Engineer: A phenylalanine sits among glutamates on a helix of our target, an archease domain-containing protein from Chloroflexota. The binder is a nanobody of 122 residues.

The target sequence is MNGYKEVEHTADIALQVWAEDFYTLLRKAAEGLYALMGVKLATASTLQRLFTLPQGSKETILVDFLTELLFLVEEDGLFLSGFCFDASQDAISVRSTGEKILTLSREIKAVTFHNLHVETTDQGFSTTITFDV

The starting nanobody is QVQLQESGGGLVQAGGSLRLSCAASGNTFSIYYMGWYRQAPGKEREFVASINRKGRTIYADSVKGRFTISRDNAKNTVYLQMNSLKPEDTAVYYCAVKVSTGGDISFSYPYWGQGTQVTVSS

Modelled complex:
């Protein structure tokens, strides 16, 4: 019903993601991204992280969401989970739990739009996301 | 408090080029993302390109190979070089920057420019 898996790609890494609804697709994409990076968490306290995404196509929202996660890894060393989404006409507000990252096993430099299409399926949504490493 | 000043829009014939600029001022040391979005009449705002602090770029498929984003960190300015322009590129182009704040609740939010019109005639 909801999941992700790494798929073989030429020089880059790809992640297949599927879910019952779009916000669950975002959650599974986040989980998959962190799995690709090999995140190990510190035994530190948690914090709340709030951010917004502009409204747009599902592809744009997905890329903006994952780009935010990559930037937070790079800038703050934060892993996010527990996502709550609250949509308005102009934006999607995101509340999440942040935890400090101890180590990563793989660097991911960017999420890309390469052949990105969020498809409606019988079971919800499916997509394949390509990352630069 | 970040203020954005966009420039470089205008009218151009198809196949032509424009260069957009967006200068950020104020408390700019917390900026970790600079990017461009566009909105045509009657359409949703769409992502065009972004660049992070390390210079890594992302492009929408519709502009890849034609548009180039770059930044000058000393000037806190992001540029969008638009080549081989098409009528479909006609839109208001918005600069966006994201800043991050610390404290008991970590908070990240975007600042938007006023927009600059790009019109590509056939």
């Amino acid at each position: 019903m909801n999941g992700y898996k790494e798929v073989e790609h030429t020089a880059d890494i790809a992640l297949q993601v599927w879910a019952e609804d779009f916000y669950t697709l975002l959650r599974k994409a986040a989980e998959g991204l962190y799995a690709l990076m090999g995140v190990k968490l510190a035994t530190a306290s948690t914090l709340q992280r709030l951010f917004t995404l502009p409204q747009g196509s599902k592809e744009t929202i997905l890329v903006d969401f994952l780009t935010e996660l990559l930037f937070l890894v790079e800038e703050d060393g934060l892993f996010l989970s527990g996502f709550c989404f609250d949509a308005s006409q102009d934006a999607i507000s995101v509340r999440s739990t942040g935890e400090k990252i101890l180590t990563l096993s793989r660097e991911i430099k960017a999420v890309t739009f390469h052949n990105l299409h969020v498809e409606t399926t019988d079971q919800g949504f499916s997509t394949t996301i390509t990352f630069d490493v | 408090q970040v203020q954005l000043q966009e420039s470089g829009g205008g009218l151009v014939q198809a196949g032509g080029s424009l260069r957009l600029s967006c200068a950020a001022s104020g408390n700019t040391f917390s900026i970790y993302y600079m990017g461009w979005y566009r909105q045509a009449p009657g359409k949703e705002r769409e992502f065009v390109a972004s660049i992070n602090r390390k210079g890594r770029t992302i492009y929408a498929d519709s502009v890849k190979g034609r548009f180039t984003i770059s930044r000058d960190n000393a000037k806190n300015t992001v540029y969008l070089q638009m080549n081989s322009l098409k009528p479909e590129d006609t839109a208001v182009y918005y600069c966006a920057v994201k800043v991050s704040t610390g404290g008991d609740i970590s908070f990240s939010y975007p600042y938007w420019g006023q927009g600059t019109q790009v019109t590509v005639s056939s």

Analyst: That is the target's F71, flanked by E68, E74 and E75. Numbering runs sequentially along each chain, without an antibody scheme. Every structure and binding effect here is a model prediction, not an experimental finding.

Engineer: If R56->W + I58->Y + P110->L were built, would it beat the starting design?

Analyst: Probably not; it is predicted to fall far short. In the starting CDR2, R56 forms salt bridges with the target's E74 and E107, while I58 rests against the target's T67 and A110. P110, in CDR3, only grazes the target's T52. The variant has no reliably predicted binding arrangement. Crowding by the new aromatics is possible, but no single mutation can be blamed.

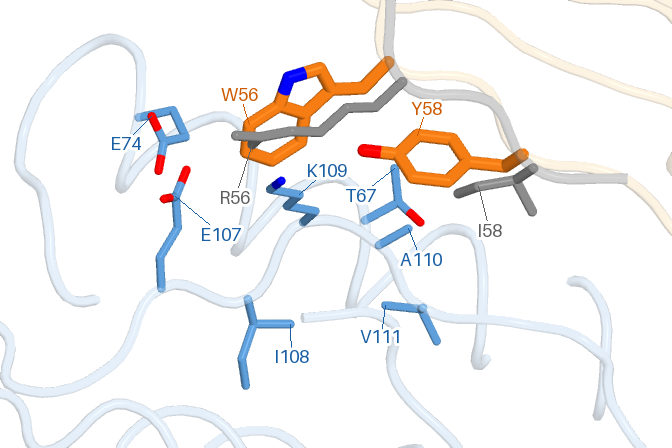
R56->W + I58->Y near target T67, E74, E107 and A110, with old side chains gray, new ones orange and target residues blue. Dashes in these pictures mark polar contacts in a single prediction; the discussion ignores those that don't recur across predictions.

Engineer: Is Y32->R + I58->L expected to keep, gain or lose binding?

Analyst: It is likely to lose binding. Y32, in CDR1, hydrogen-bonds to the target's E68 and lies against both E68 and F71; arginine keeps only the F71 contact. Leucine at 58 meets the target's T112 instead of T67 and A110. The binder's Y33, Y37 and E44 also lose packing, which suggests a wider loosening.

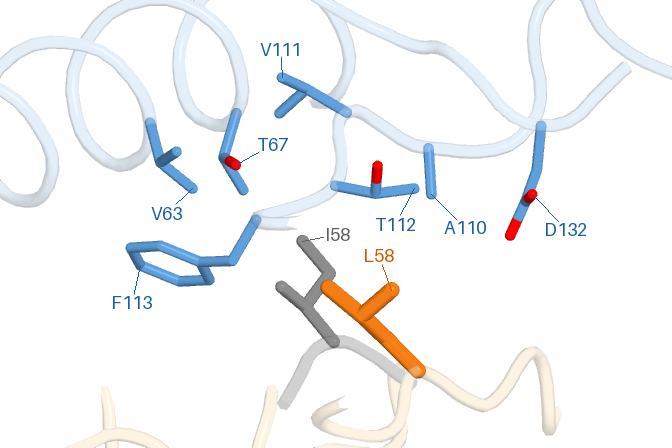
I58->L near target T67, A110, T112 and F113.

Engineer: How does Y32->R + Y33->K compare with the current lead?

Analyst: It probably underperforms by a wide margin. Both CDR1 tyrosines lean on the target's F71, and without them the nanobody cannot be placed with confidence. Positive charges might seem suited to an acidic helix, but I infer that they cannot replace the aromatic packing here.

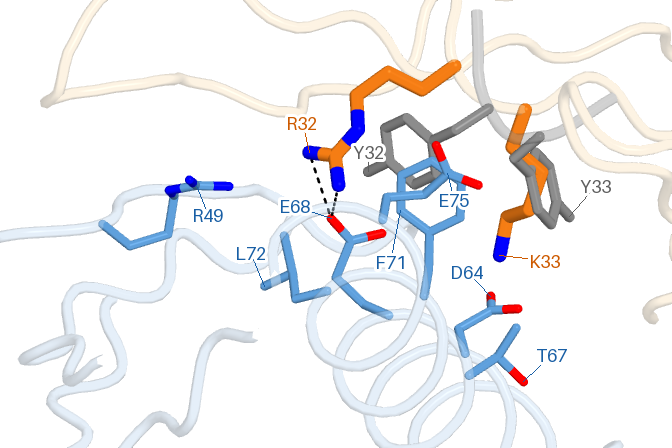
Y32->R + Y33->K near target E68, F71 and E75.

Engineer: Would Y32->S + N52->Q + R56->L strengthen the grip?

Analyst: No, the predicted grip is far weaker. Serine removes the ring at 32, and leucine cannot form R56's salt bridges. Glutamine lengthens CDR2's N52, which touches the target's F71 and hydrogen-bonds to its E74. No dependable complex emerges, so the new contacts are unknown.

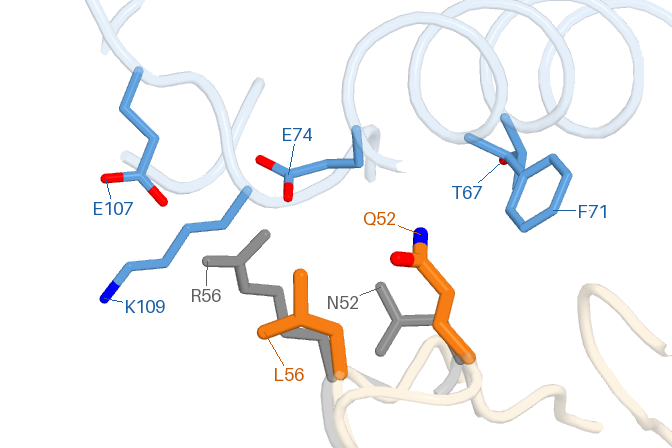
N52->Q + R56->L near target F71, E74, E107 and K109.

Engineer: Is F107->M + P110->I a gain-of-affinity change?

Analyst: Yes, predicted affinity improves, and this becomes the current lead. Both positions are in CDR3. Methionine lies against the target's L50, as phenylalanine does. Where proline only brushes the target's T52, isoleucine packs against its P54. That added hydrophobic contact is a plausible reason, though neither mutation is tested alone.

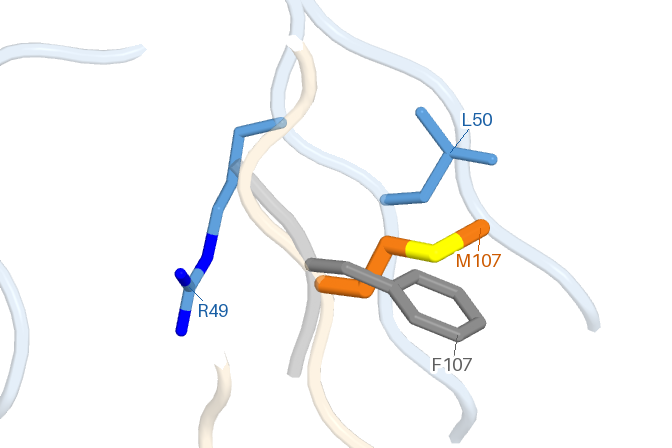
F107->M beside target R49 and L50.

Engineer: Would a Y32->F + K54->W variant bind better than the current lead?

Analyst: Probably not; it is expected to fall short. Phenylalanine keeps contact with the target's F71 but lacks the hydroxyl that bonds to its E68, and the E68 packing goes too. In CDR2, K54's salt bridge with the target's E74 gives way to a glancing touch from tryptophan. Either lost polar interaction could matter.

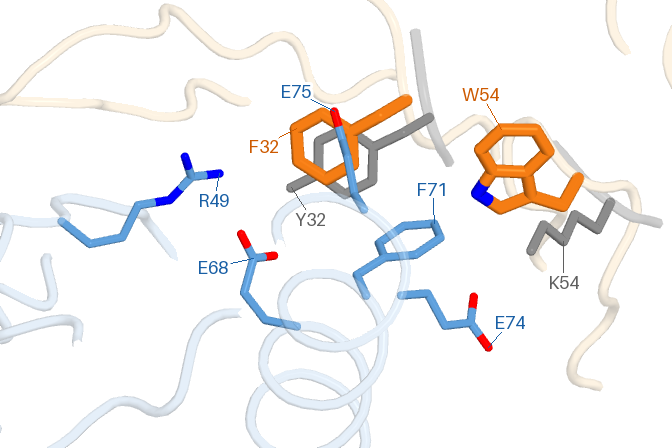
Y32->F + K54->W near target E68, F71 and E74.

Engineer: Should Y32->R + R56->W + S108->D keep, gain or lose binding?

Analyst: It is likely to lose binding. R32 gives up the target's E68 and approaches its positively charged R49. W56 still touches the target's K109 but forms no salt bridges. In CDR3, D108 gains a salt bridge with that same R49, yet puts a negative charge beside E68, where serine offers a hydrogen bond. The repulsions and lost bonds seem to outweigh the gain.

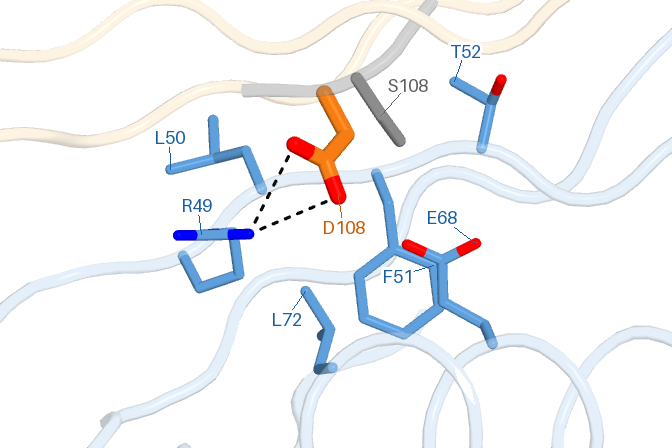
S108->D near target R49, L50, F51 and E68.

Engineer: Evaluate Y32->R alone against the current lead.

Analyst: It probably underperforms. Arginine loses the hydrogen bond and packing with the target's E68 and scarcely reaches its F71. The binder's R56 and K98 pick up hydrogen bonds to the target backbone, while R56 loses its bridge to the target's E107. This isolates the cost of the mutation, and suggests that tyrosine fits because it serves both E68 and F71.

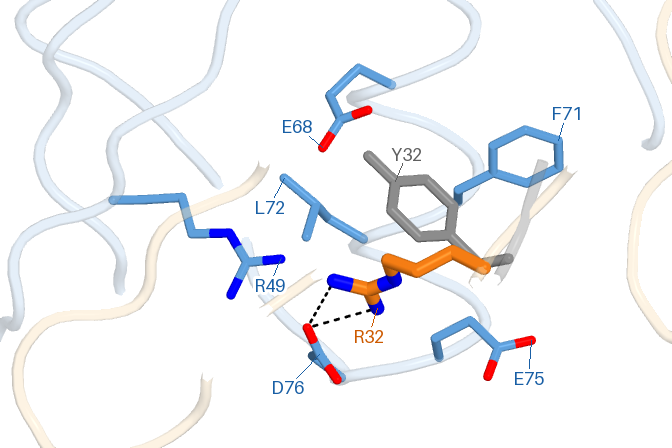
Y32->R near target R49, E68 and F71.

Engineer: Would S100->R tighten the hold on the target?

Analyst: Yes, modelled binding strengthens, and the mutation joins the current lead. Serine at this CDR3 position hydrogen-bonds to the target's R49. Arginine instead lies against the target's F71 and forms a salt bridge with its D76, apparently outweighing the like charge of nearby R49. Elsewhere, framework R45 gains a backbone bond with the target's S57, while the binder's S106 loses hydrogen bonds to the target's Q48 and R49.

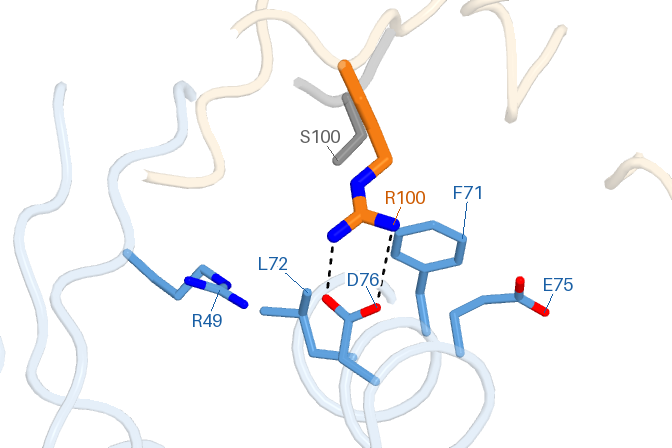
S100->R near target R49, F71 and D76.

Engineer: Assuming I58->L + S106->V were built, would it beat the current lead?

Analyst: Probably not; they are predicted to be about even, so the lead stays. Either side chain at 58 rests on the target's F113. At 106, in CDR3, valine preserves serine's packing against the target's R49 and its backbone bond with the target's L50, which needs no side-chain hydroxyl.

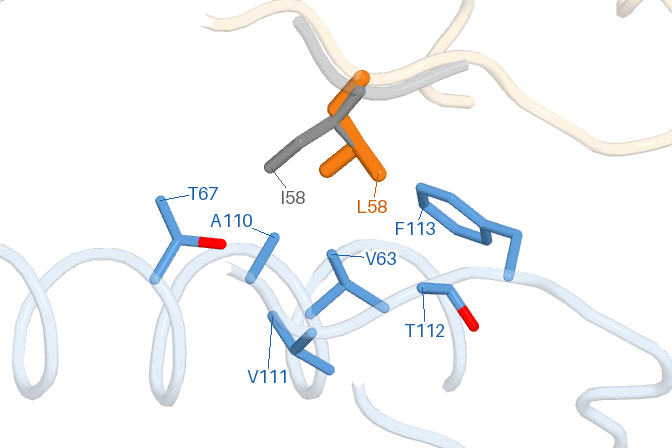
I58->L near target V63, T112 and F113.

Engineer: What is expected of Y32->R + S106->V: binding kept, gained or lost?

Analyst: Likely lost, and by a lot. V106 retains serine's contacts, but R32 again lets go of the target's E68. Framework Y37 and F47 lose contacts with the target's T60, and R45 loses its backbone bond with the target's S57, although new hydrogen bonds appear elsewhere. Y32->R is the natural suspect, but its cost alone, on an earlier lead, is smaller.

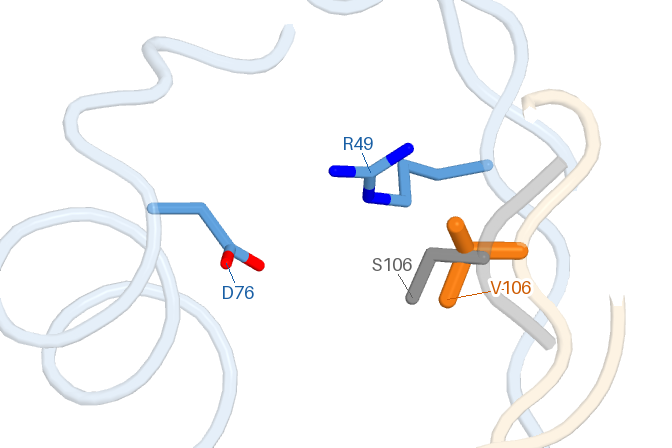
S106->V near target R49 and D76.

Engineer: How does Y59->H + R100->K measure up to the current lead?

Analyst: It probably underperforms badly. Position 59, in CDR2, only skims the target's F113 with either residue. Lysine at 100 keeps arginine's contact with the target's F71, its bridge to D76 and its closeness to R49. The contacts do not explain this drop.

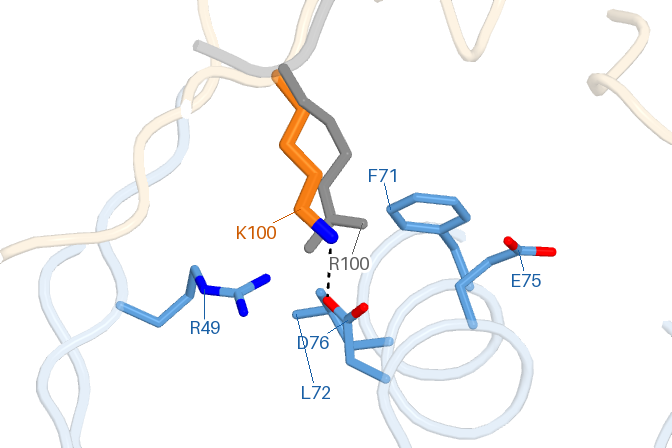
R100->K near target R49, F71 and D76.

Engineer: Would F29->S + I58->L + S106->V strengthen binding?

Analyst: Yes, predicted binding strengthens, and all three mutations enter the current lead. L58 touches the target's T112 as well as F113. V106 stays against the target's R49 but loses the backbone bond with L50, and the binder's R56 loses its bridge to the target's E74. Position 29, in CDR1, makes no lasting target contact before or after. Since the other two mutations together are neutral, F29->S appears to tip the balance, perhaps through loop shape; the contacts do not show how.

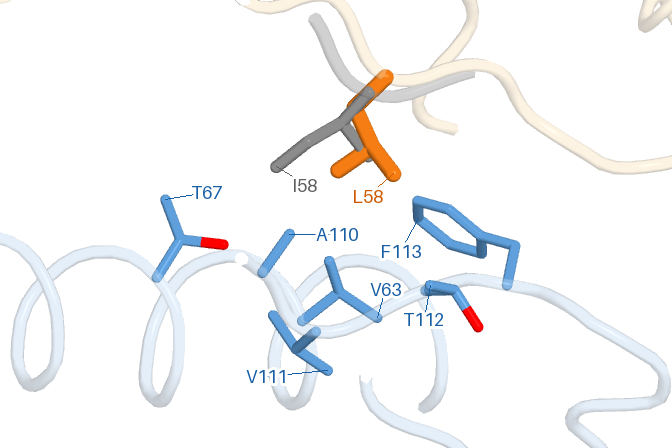
I58->L near target T67, T112 and F113.

Engineer: Does Y32->H + K54->N raise affinity?

Analyst: No, it reduces computed affinity. Histidine keeps a ring against the target's F71 but no longer engages its E68. Asparagine at 54 turns the salt bridge with the target's E74 into a hydrogen bond. Both plausibly loosen the hold on the acidic helix.

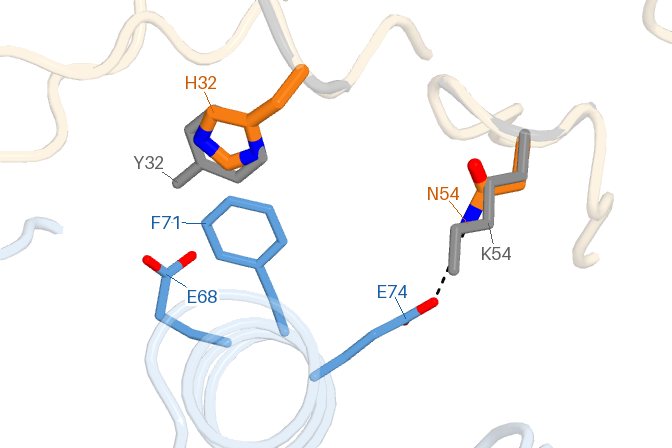
Y32->H + K54->N near target E68, F71 and E74.

Engineer: If Y33->H + R56->E were made, would it outdo the current lead?

Analyst: Probably not; they are expected to be level, and the lead is unchanged. Y33 by now only grazes the target's D64, and histidine just brushes its T67. R56 rests on the target's A110 with no salt bridges left, and glutamate makes no persistent contact. That may be why even a charge reversal is tolerated.

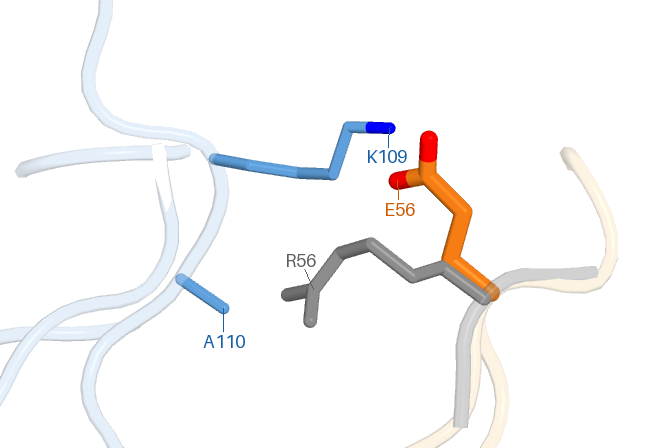
R56->E near target K109 and A110.

Engineer: Which design comes out best overall?

Analyst: The one carrying F29->S + I58->L + S100->R + S106->V + F107->M + P110->I. It is predicted to bind far better than the start, with a confidently modelled interface.

Its sequence is QVQLQESGGGLVQAGGSLRLSCAASGNTSSIYYMGWYRQAPGKEREFVASINRKGRTLYADSVKGRFTISRDNAKNTVYLQMNSLKPEDTAVYYCAVKVRTGGDIVMSYIYWGQGTQVTVSS

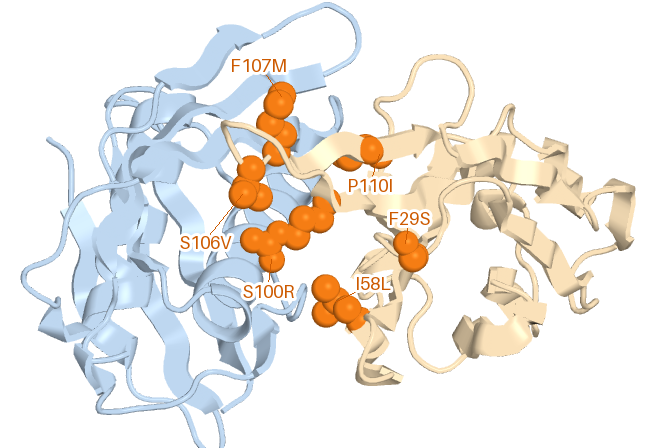
The final complex, with the target pale blue, the binder pale orange and side chains that differ from the start as orange spheres.

Engineer: What does this target want from a binder?

Analyst: The predictions favor packing against the target's F71 while pairing with the acids around it. That means tyrosine at binder position 32 for E68, arginine at 100 for D76, lysine at 54 for E74 and lysine at 98 for D64. Along the target's stretch from Q48 to P54, they favor hydrophobic side chains, as in the binder's I105, M107, I110 and W112, with a small polar S108 bonding to the target's L50 backbone and E68. The binder's L58 and F47 cover the target's F113, and Y37 holds its D64, though the framework positions, K98 and I105 are never varied.

The predictions argue most consistently against replacing Y32, since every variant that does so fares worse. They also disfavor, with less certainty because the mutations come in combinations, an uncharged residue at 54, an acid at 108, and Y59->H + R100->K. Binder positions 33, 56 and 106 look more forgiving once the rest of this interface is in place.